# Fitting an antibody to an arginine-rich site on LiuR

This site on LiuR, a predicted MerR-family regulator of leucine degradation from Pseudomonadota, posed a mixed chemical problem. Several positively charged arginines lay beside nonpolar patches on its helices, so a binder had to accommodate charge while covering hydrophobic surface. All structures and binding changes described here were computational predictions, not experimental observations.

Target: MPTSRWTISDLAQEFSITPRTIRFYEDQGIVSPAREGRQRVYAARDRARLKLALRGKRLGLQLSDIRALIDMYDGPGTTEPQLRSYLSVLNRHRESLSRQREDIDETLAEIAEQERQCLALLDGR

Starting antibody Fv: VH: QVQLQQWGAGLLKPSETLSLTCAVYGGSLSNAFWSWIRQPPGKGLEWIGEIYIGKFTNYNPSLKSRVTMSVDTSKNQFSLKVSSVTAADTAVYFCARLLDDYGAMAVWGKGTTVTVSS VL: QSVLTQPPSASGTPGQRVSISCSGSSSDIFMGAVWWYQQLPGTAPKLLIFLNNQRPSGVPDRFSGSKSGTSASLAISGLRSEDEADYYCAAFDILSESIVFGTGTKVTVL

Numbering ran sequentially along each chain. Antibody residues are marked heavy-chain or light-chain, and the others belong to LiuR. Each design was built on and compared with the baseline, the best sequence up to that point.

## Heavy-chain Y52->M and M105->W, light-chain F92->Q

Heavy-chain Y52 in CDR-H2 rested against I8 and P19, and heavy-chain M105 in CDR-H3 grazed R38. Light-chain F92 in CDR-L3 covered R20, T21 and F24. Changing them to methionine, tryptophan and glutamine, respectively, was expected to reduce affinity. No reliable complex emerged. Losing two aromatic contacts may have mattered, but the changes could not be separated.

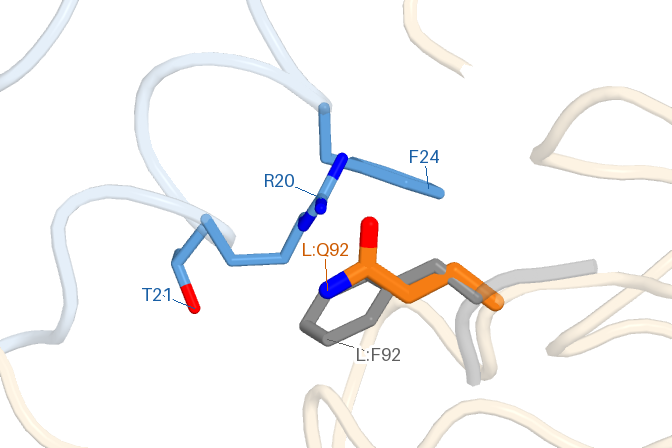
Light-chain F92->Q overlaid on the baseline pose near R20, T21 and F24, with the old side chain gray, the new one orange and target residues blue. Here and below, any dashes link polar atoms that lie close in one sampled model; the discussion ignores those that don't recur across predictions.

## Heavy-chain M105->R

Arginine replaced heavy-chain M105, which only brushed R38. This was expected to reduce affinity sharply, and the binding geometry was uncertain. A new positive charge may have repelled R38 or fitted poorly within the antibody.

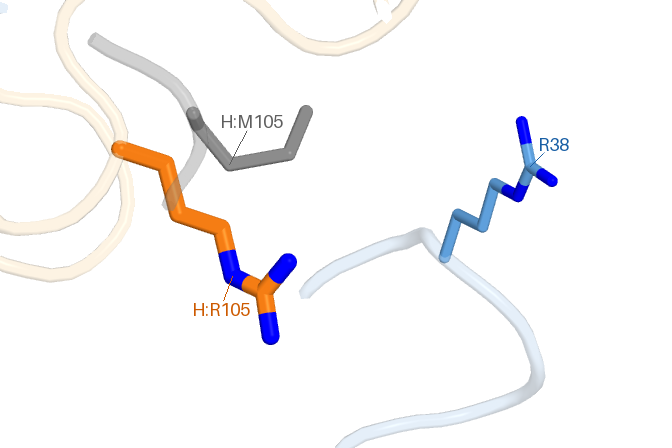
Heavy-chain M105->R beside target R38.

## Light-chain F92->L

Light-chain F92, lying against R20, T21 and F24, became leucine. A large reduction in affinity was expected, and the model could not place the antibody reliably. Because leucine is also hydrophobic, the result suggested a need for the broad, flat ring, which can pack against both arginine and phenylalanine.

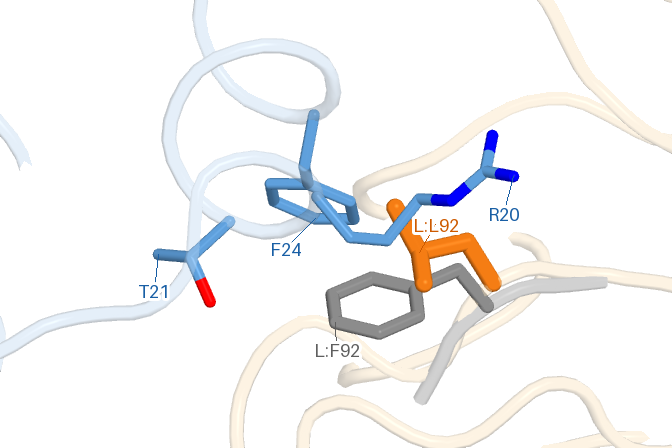
Light-chain F92->L overlaid on the baseline pose near target R20, T21 and F24.

## Heavy-chain Y102->D

Heavy-chain Y102 in CDR-H3 leaned on R35 and hydrogen-bonded to it. Aspartate here was expected to enhance affinity, and this design became the baseline. The carboxylate formed a salt bridge with R35, so charge pairing probably outweighed the lost ring. Elsewhere, heavy-chain F56 lost contact with Q13.

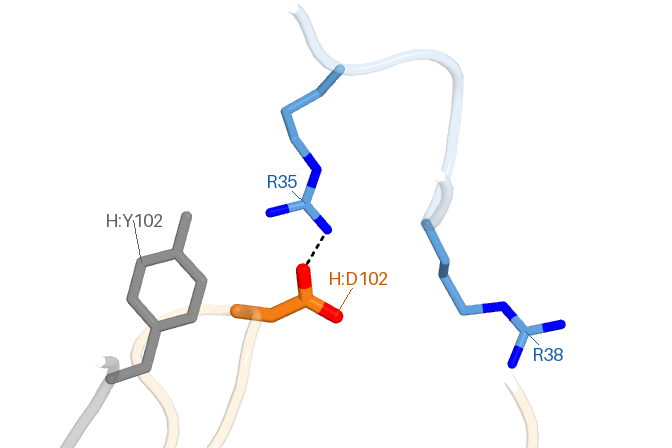
Heavy-chain Y102->D near target R35 and R38, with the earlier antibody overlaid on the new pose.

## Heavy-chain Y52->F and F56->I, light-chain S26->T

In CDR-H2, heavy-chain Y52 touched I8 and P19, while heavy-chain F56 covered S9, A12 and P19. Light-chain S26 in CDR-L1 made no lasting contact. Substituting phenylalanine, isoleucine and threonine was expected to reduce affinity greatly. Poorer packing around P19 was plausible, though there was no dependable structure to show it.

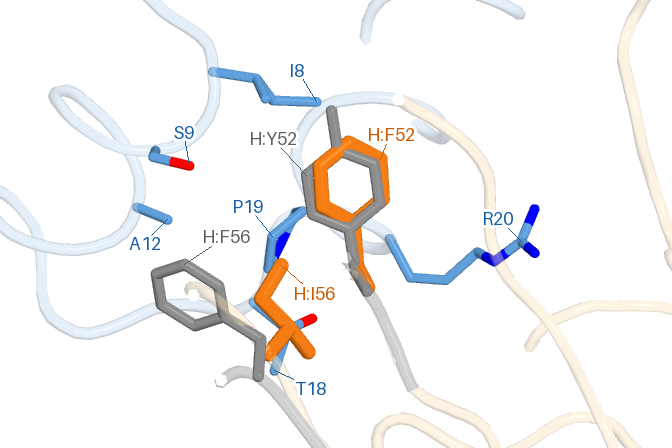
Heavy-chain F56->I and Y52->F overlaid on the baseline pose near target I8, S9, A12 and P19.

## Heavy-chain K55->L

Heavy-chain K55 in CDR-H2 just reached Q13. The change to leucine was expected to reduce affinity. The new side chain had no stable target contact, but so small a difference did not explain the result.

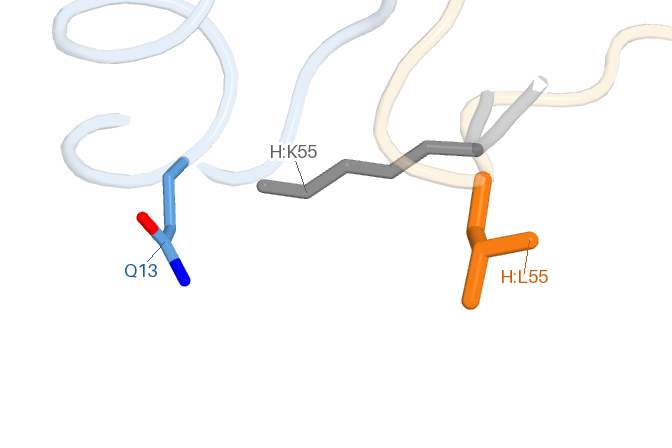
Heavy-chain K55->L beside target Q13.

## Heavy-chain E50->T and F56->L, light-chain F30->I

Heavy-chain E50 in CDR-H2 lay against R20 in a salt bridge, and heavy-chain F56 covered S9, A12 and P19. Light-chain F30 in CDR-L1 had no steady partner. With threonine, leucine and isoleucine in their places, much reduced affinity was expected. The pose was unresolved, but removing the charge opposite R20 was one likely cost.

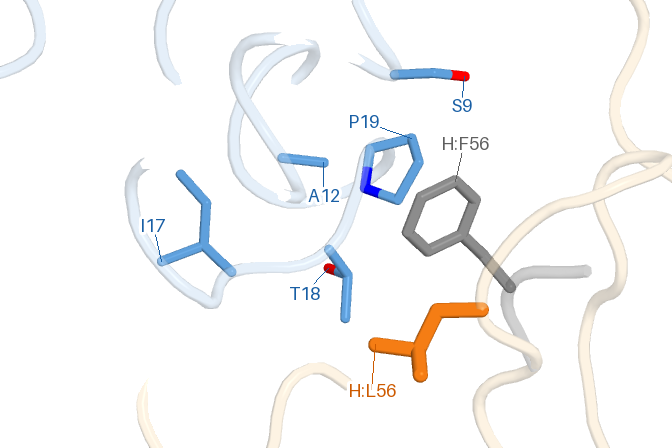
Heavy-chain F56->L overlaid on the baseline pose near target S9, A12 and P19.

## Heavy-chain D102->E, light-chain F30->A and I94->H

Heavy-chain D102 paired with R35, while light-chain F30 lacked a stable contact. Light-chain I94 in CDR-L3 nestled against T21, F24 and Y25 and had a backbone hydrogen bond with K57. Changing these to glutamate, alanine and histidine was expected to reduce affinity strongly. No trustworthy pose resulted. Polar histidine may have suited the aromatic patch poorly, though either other change could have contributed.

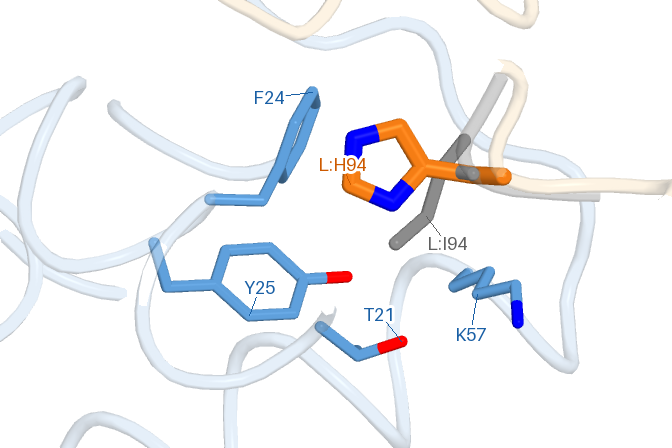
Light-chain I94->H overlaid on the baseline pose near target T21, F24, Y25 and K57.

## Heavy-chain E50->M, N58->L and D101->E

Heavy-chain E50 paired with R20, heavy-chain N58 in CDR-H2 touched T18, and heavy-chain D101 in CDR-H3 formed salt bridges with R23 and R40. Methionine, leucine and glutamate together were expected to reduce affinity steeply. The complex was uncertain, but removing one acid and lengthening another could have disturbed both sets of arginine contacts.

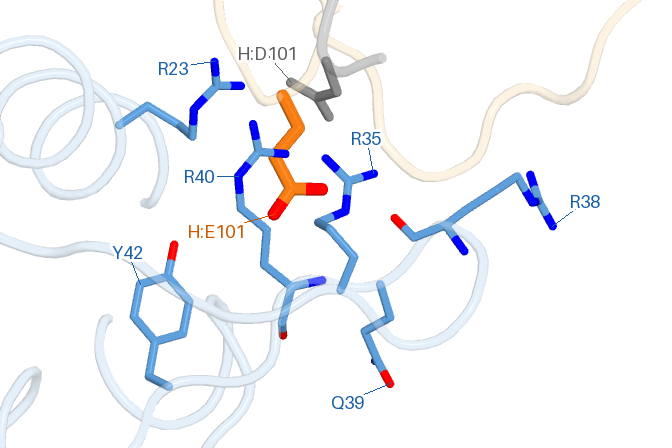
Heavy-chain D101->E overlaid on the baseline pose near target R23, R35 and R40.

## Heavy-chain I53->T, light-chain F92->Q and I94->Q

Heavy-chain I53 in CDR-H2, which skimmed S9, became threonine. Light-chain F92 and I94, which shared the surface around T21 and F24, both became glutamine. Affinity was expected to be greatly reduced, and no convincing pose was found. Flexible amides were probably poor substitutes for the nonpolar cover over F24.

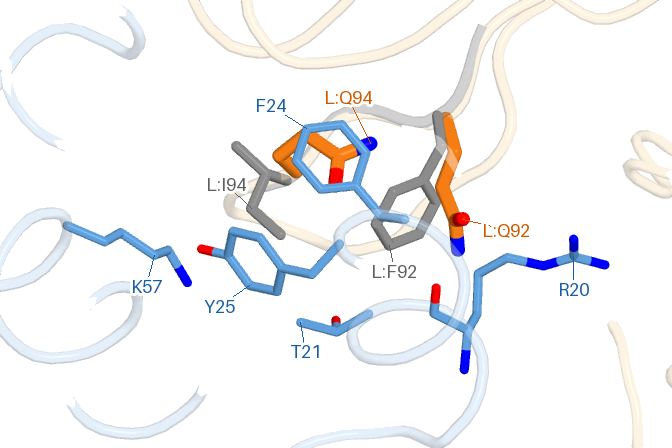
Light-chain I94->Q and F92->Q overlaid on the baseline pose near target R20, T21, F24 and Y25.

## Heavy-chain N58->E

Heavy-chain N58 rested on T18. Glutamate was expected to leave affinity about the same, so the baseline was kept. The new residue only grazed T18. Heavy-chain M105 gained packing against R38, while heavy-chain E50 lost packing against R20, shifts that may have offset each other.

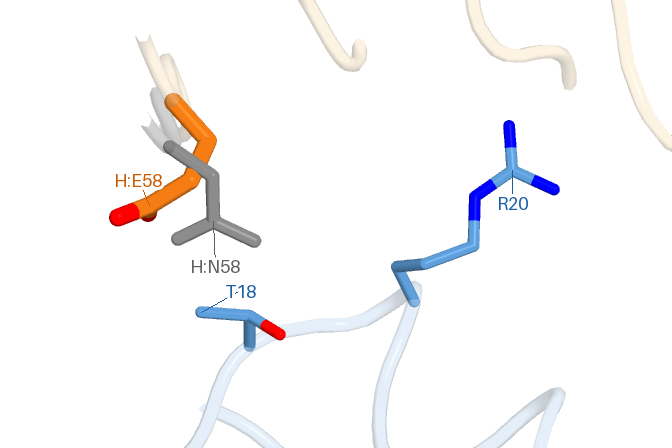
Heavy-chain N58->E near target T18 and R20.

## Heavy-chain F33->I, D101->K and D102->L

Heavy-chain F33 in CDR-H1 lay across P19, R20 and R23. Heavy-chain D101 paired with R23 and R40, and heavy-chain D102 with R35. Introducing isoleucine, lysine and leucine was expected to reduce affinity severely. No reliable structure was obtained, but trading two acids for a net positive charge probably worked against these arginines. The lost ring may have added to the cost.

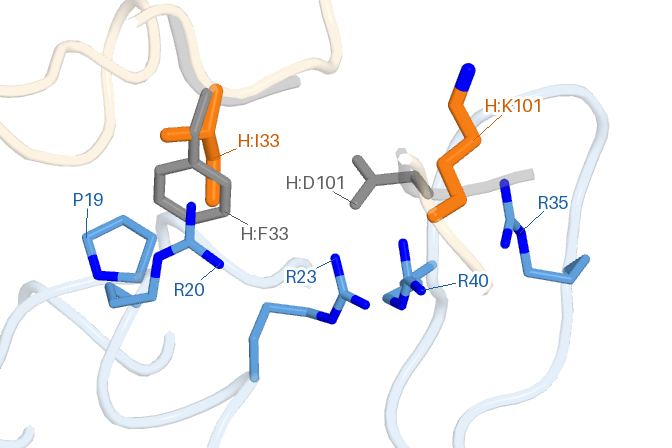
Heavy-chain D101->K and F33->I overlaid on the baseline pose near target P19, R20, R23, R35 and R40.

## Light-chain M31->G

Light-chain M31 in CDR-L1 contacted F24 and L63. Trimming it to glycine was expected to enhance affinity, and the change was carried forward. Glycine made a backbone hydrogen bond to Q28, as methionine had in the starting antibody, and light-chain A33 gained contact with D27. Removing bulk may have let the loop settle closer to the helix.

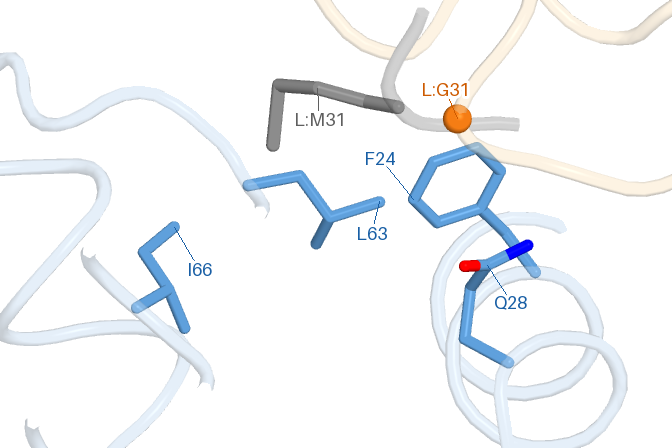
Light-chain M31->G near target F24, Q28, L63 and I66.

## Heavy-chain A32->Q, I53->N and D102->Y

Heavy-chain A32 in CDR-H1 brushed R38, and heavy-chain I53 brushed S9. In this baseline, heavy-chain D102 no longer held a steady target contact. Changing them to glutamine, asparagine and tyrosine was expected to enhance affinity, and all three were kept.

The first two contacts stayed marginal, while the restored tyrosine packed against R35 and R40. Heavy-chain N31 lost its packing with R38, and heavy-chain D101 no longer sat near the like-charged E26. A ring may have offered more than an aspartate whose salt bridge had lapsed, but no single change could be credited.

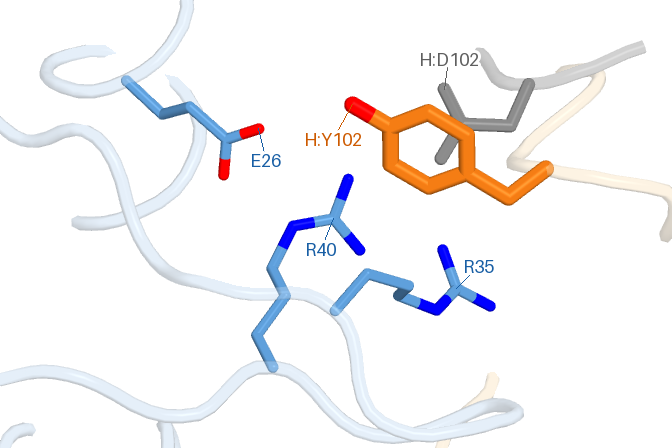
Heavy-chain D102->Y near target E26, R35 and R40.

## Heavy-chain A32->Q and I53->N with light-chain M31->G

The last design was the best overall, with these three net changes expected to enhance affinity greatly over the start. Its interface was modelled with moderate confidence.

Final antibody Fv: VH: QVQLQQWGAGLLKPSETLSLTCAVYGGSLSNQFWSWIRQPPGKGLEWIGEIYNGKFTNYNPSLKSRVTMSVDTSKNQFSLKVSSVTAADTAVYFCARLLDDYGAMAVWGKGTTVTVSS VL: QSVLTQPPSASGTPGQRVSISCSGSSSDIFGGAVWWYQQLPGTAPKLLIFLNNQRPSGVPDRFSGSKSGTSASLAISGLRSEDEADYYCAAFDILSESIVFGTGTKVTVL

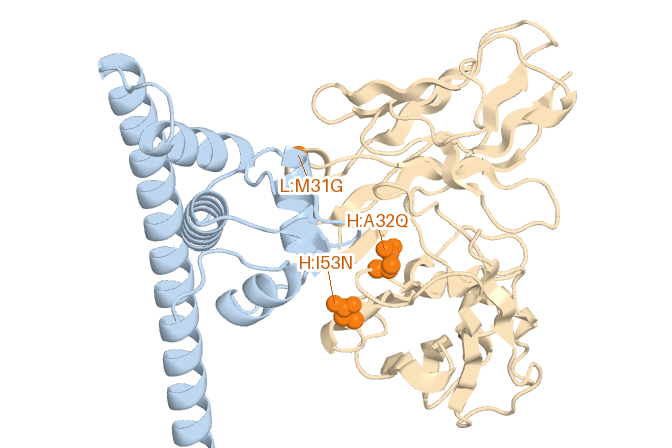
The whole final complex, with LiuR pale blue, the antibody pale orange and side chains that differ from the start as orange spheres.

## What the predictions favored

The predictions favored acids facing the arginines: heavy-chain E50 at R20, and heavy-chain D101 among R23, R35 and R40. Heavy-chain position 102 accommodated aspartate or tyrosine, depending on context.

They also favored nonpolar cover on the helices, with heavy-chain F33, Y52 and F56 around P19, and light-chain F92 and I94 over T21 and F24. The case for a ring was clearest at light-chain F92, since the others were changed only in combination. At the edges, the best design used glycine at light-chain position 31, kept heavy-chain K55 and hydrogen-bonded to T21 through light-chain E97.

The predictions argued against placing positive charge near the arginines, removing their acidic partners, or replacing the residues around P19 and light-chain F92 and I94 with smaller or more polar ones.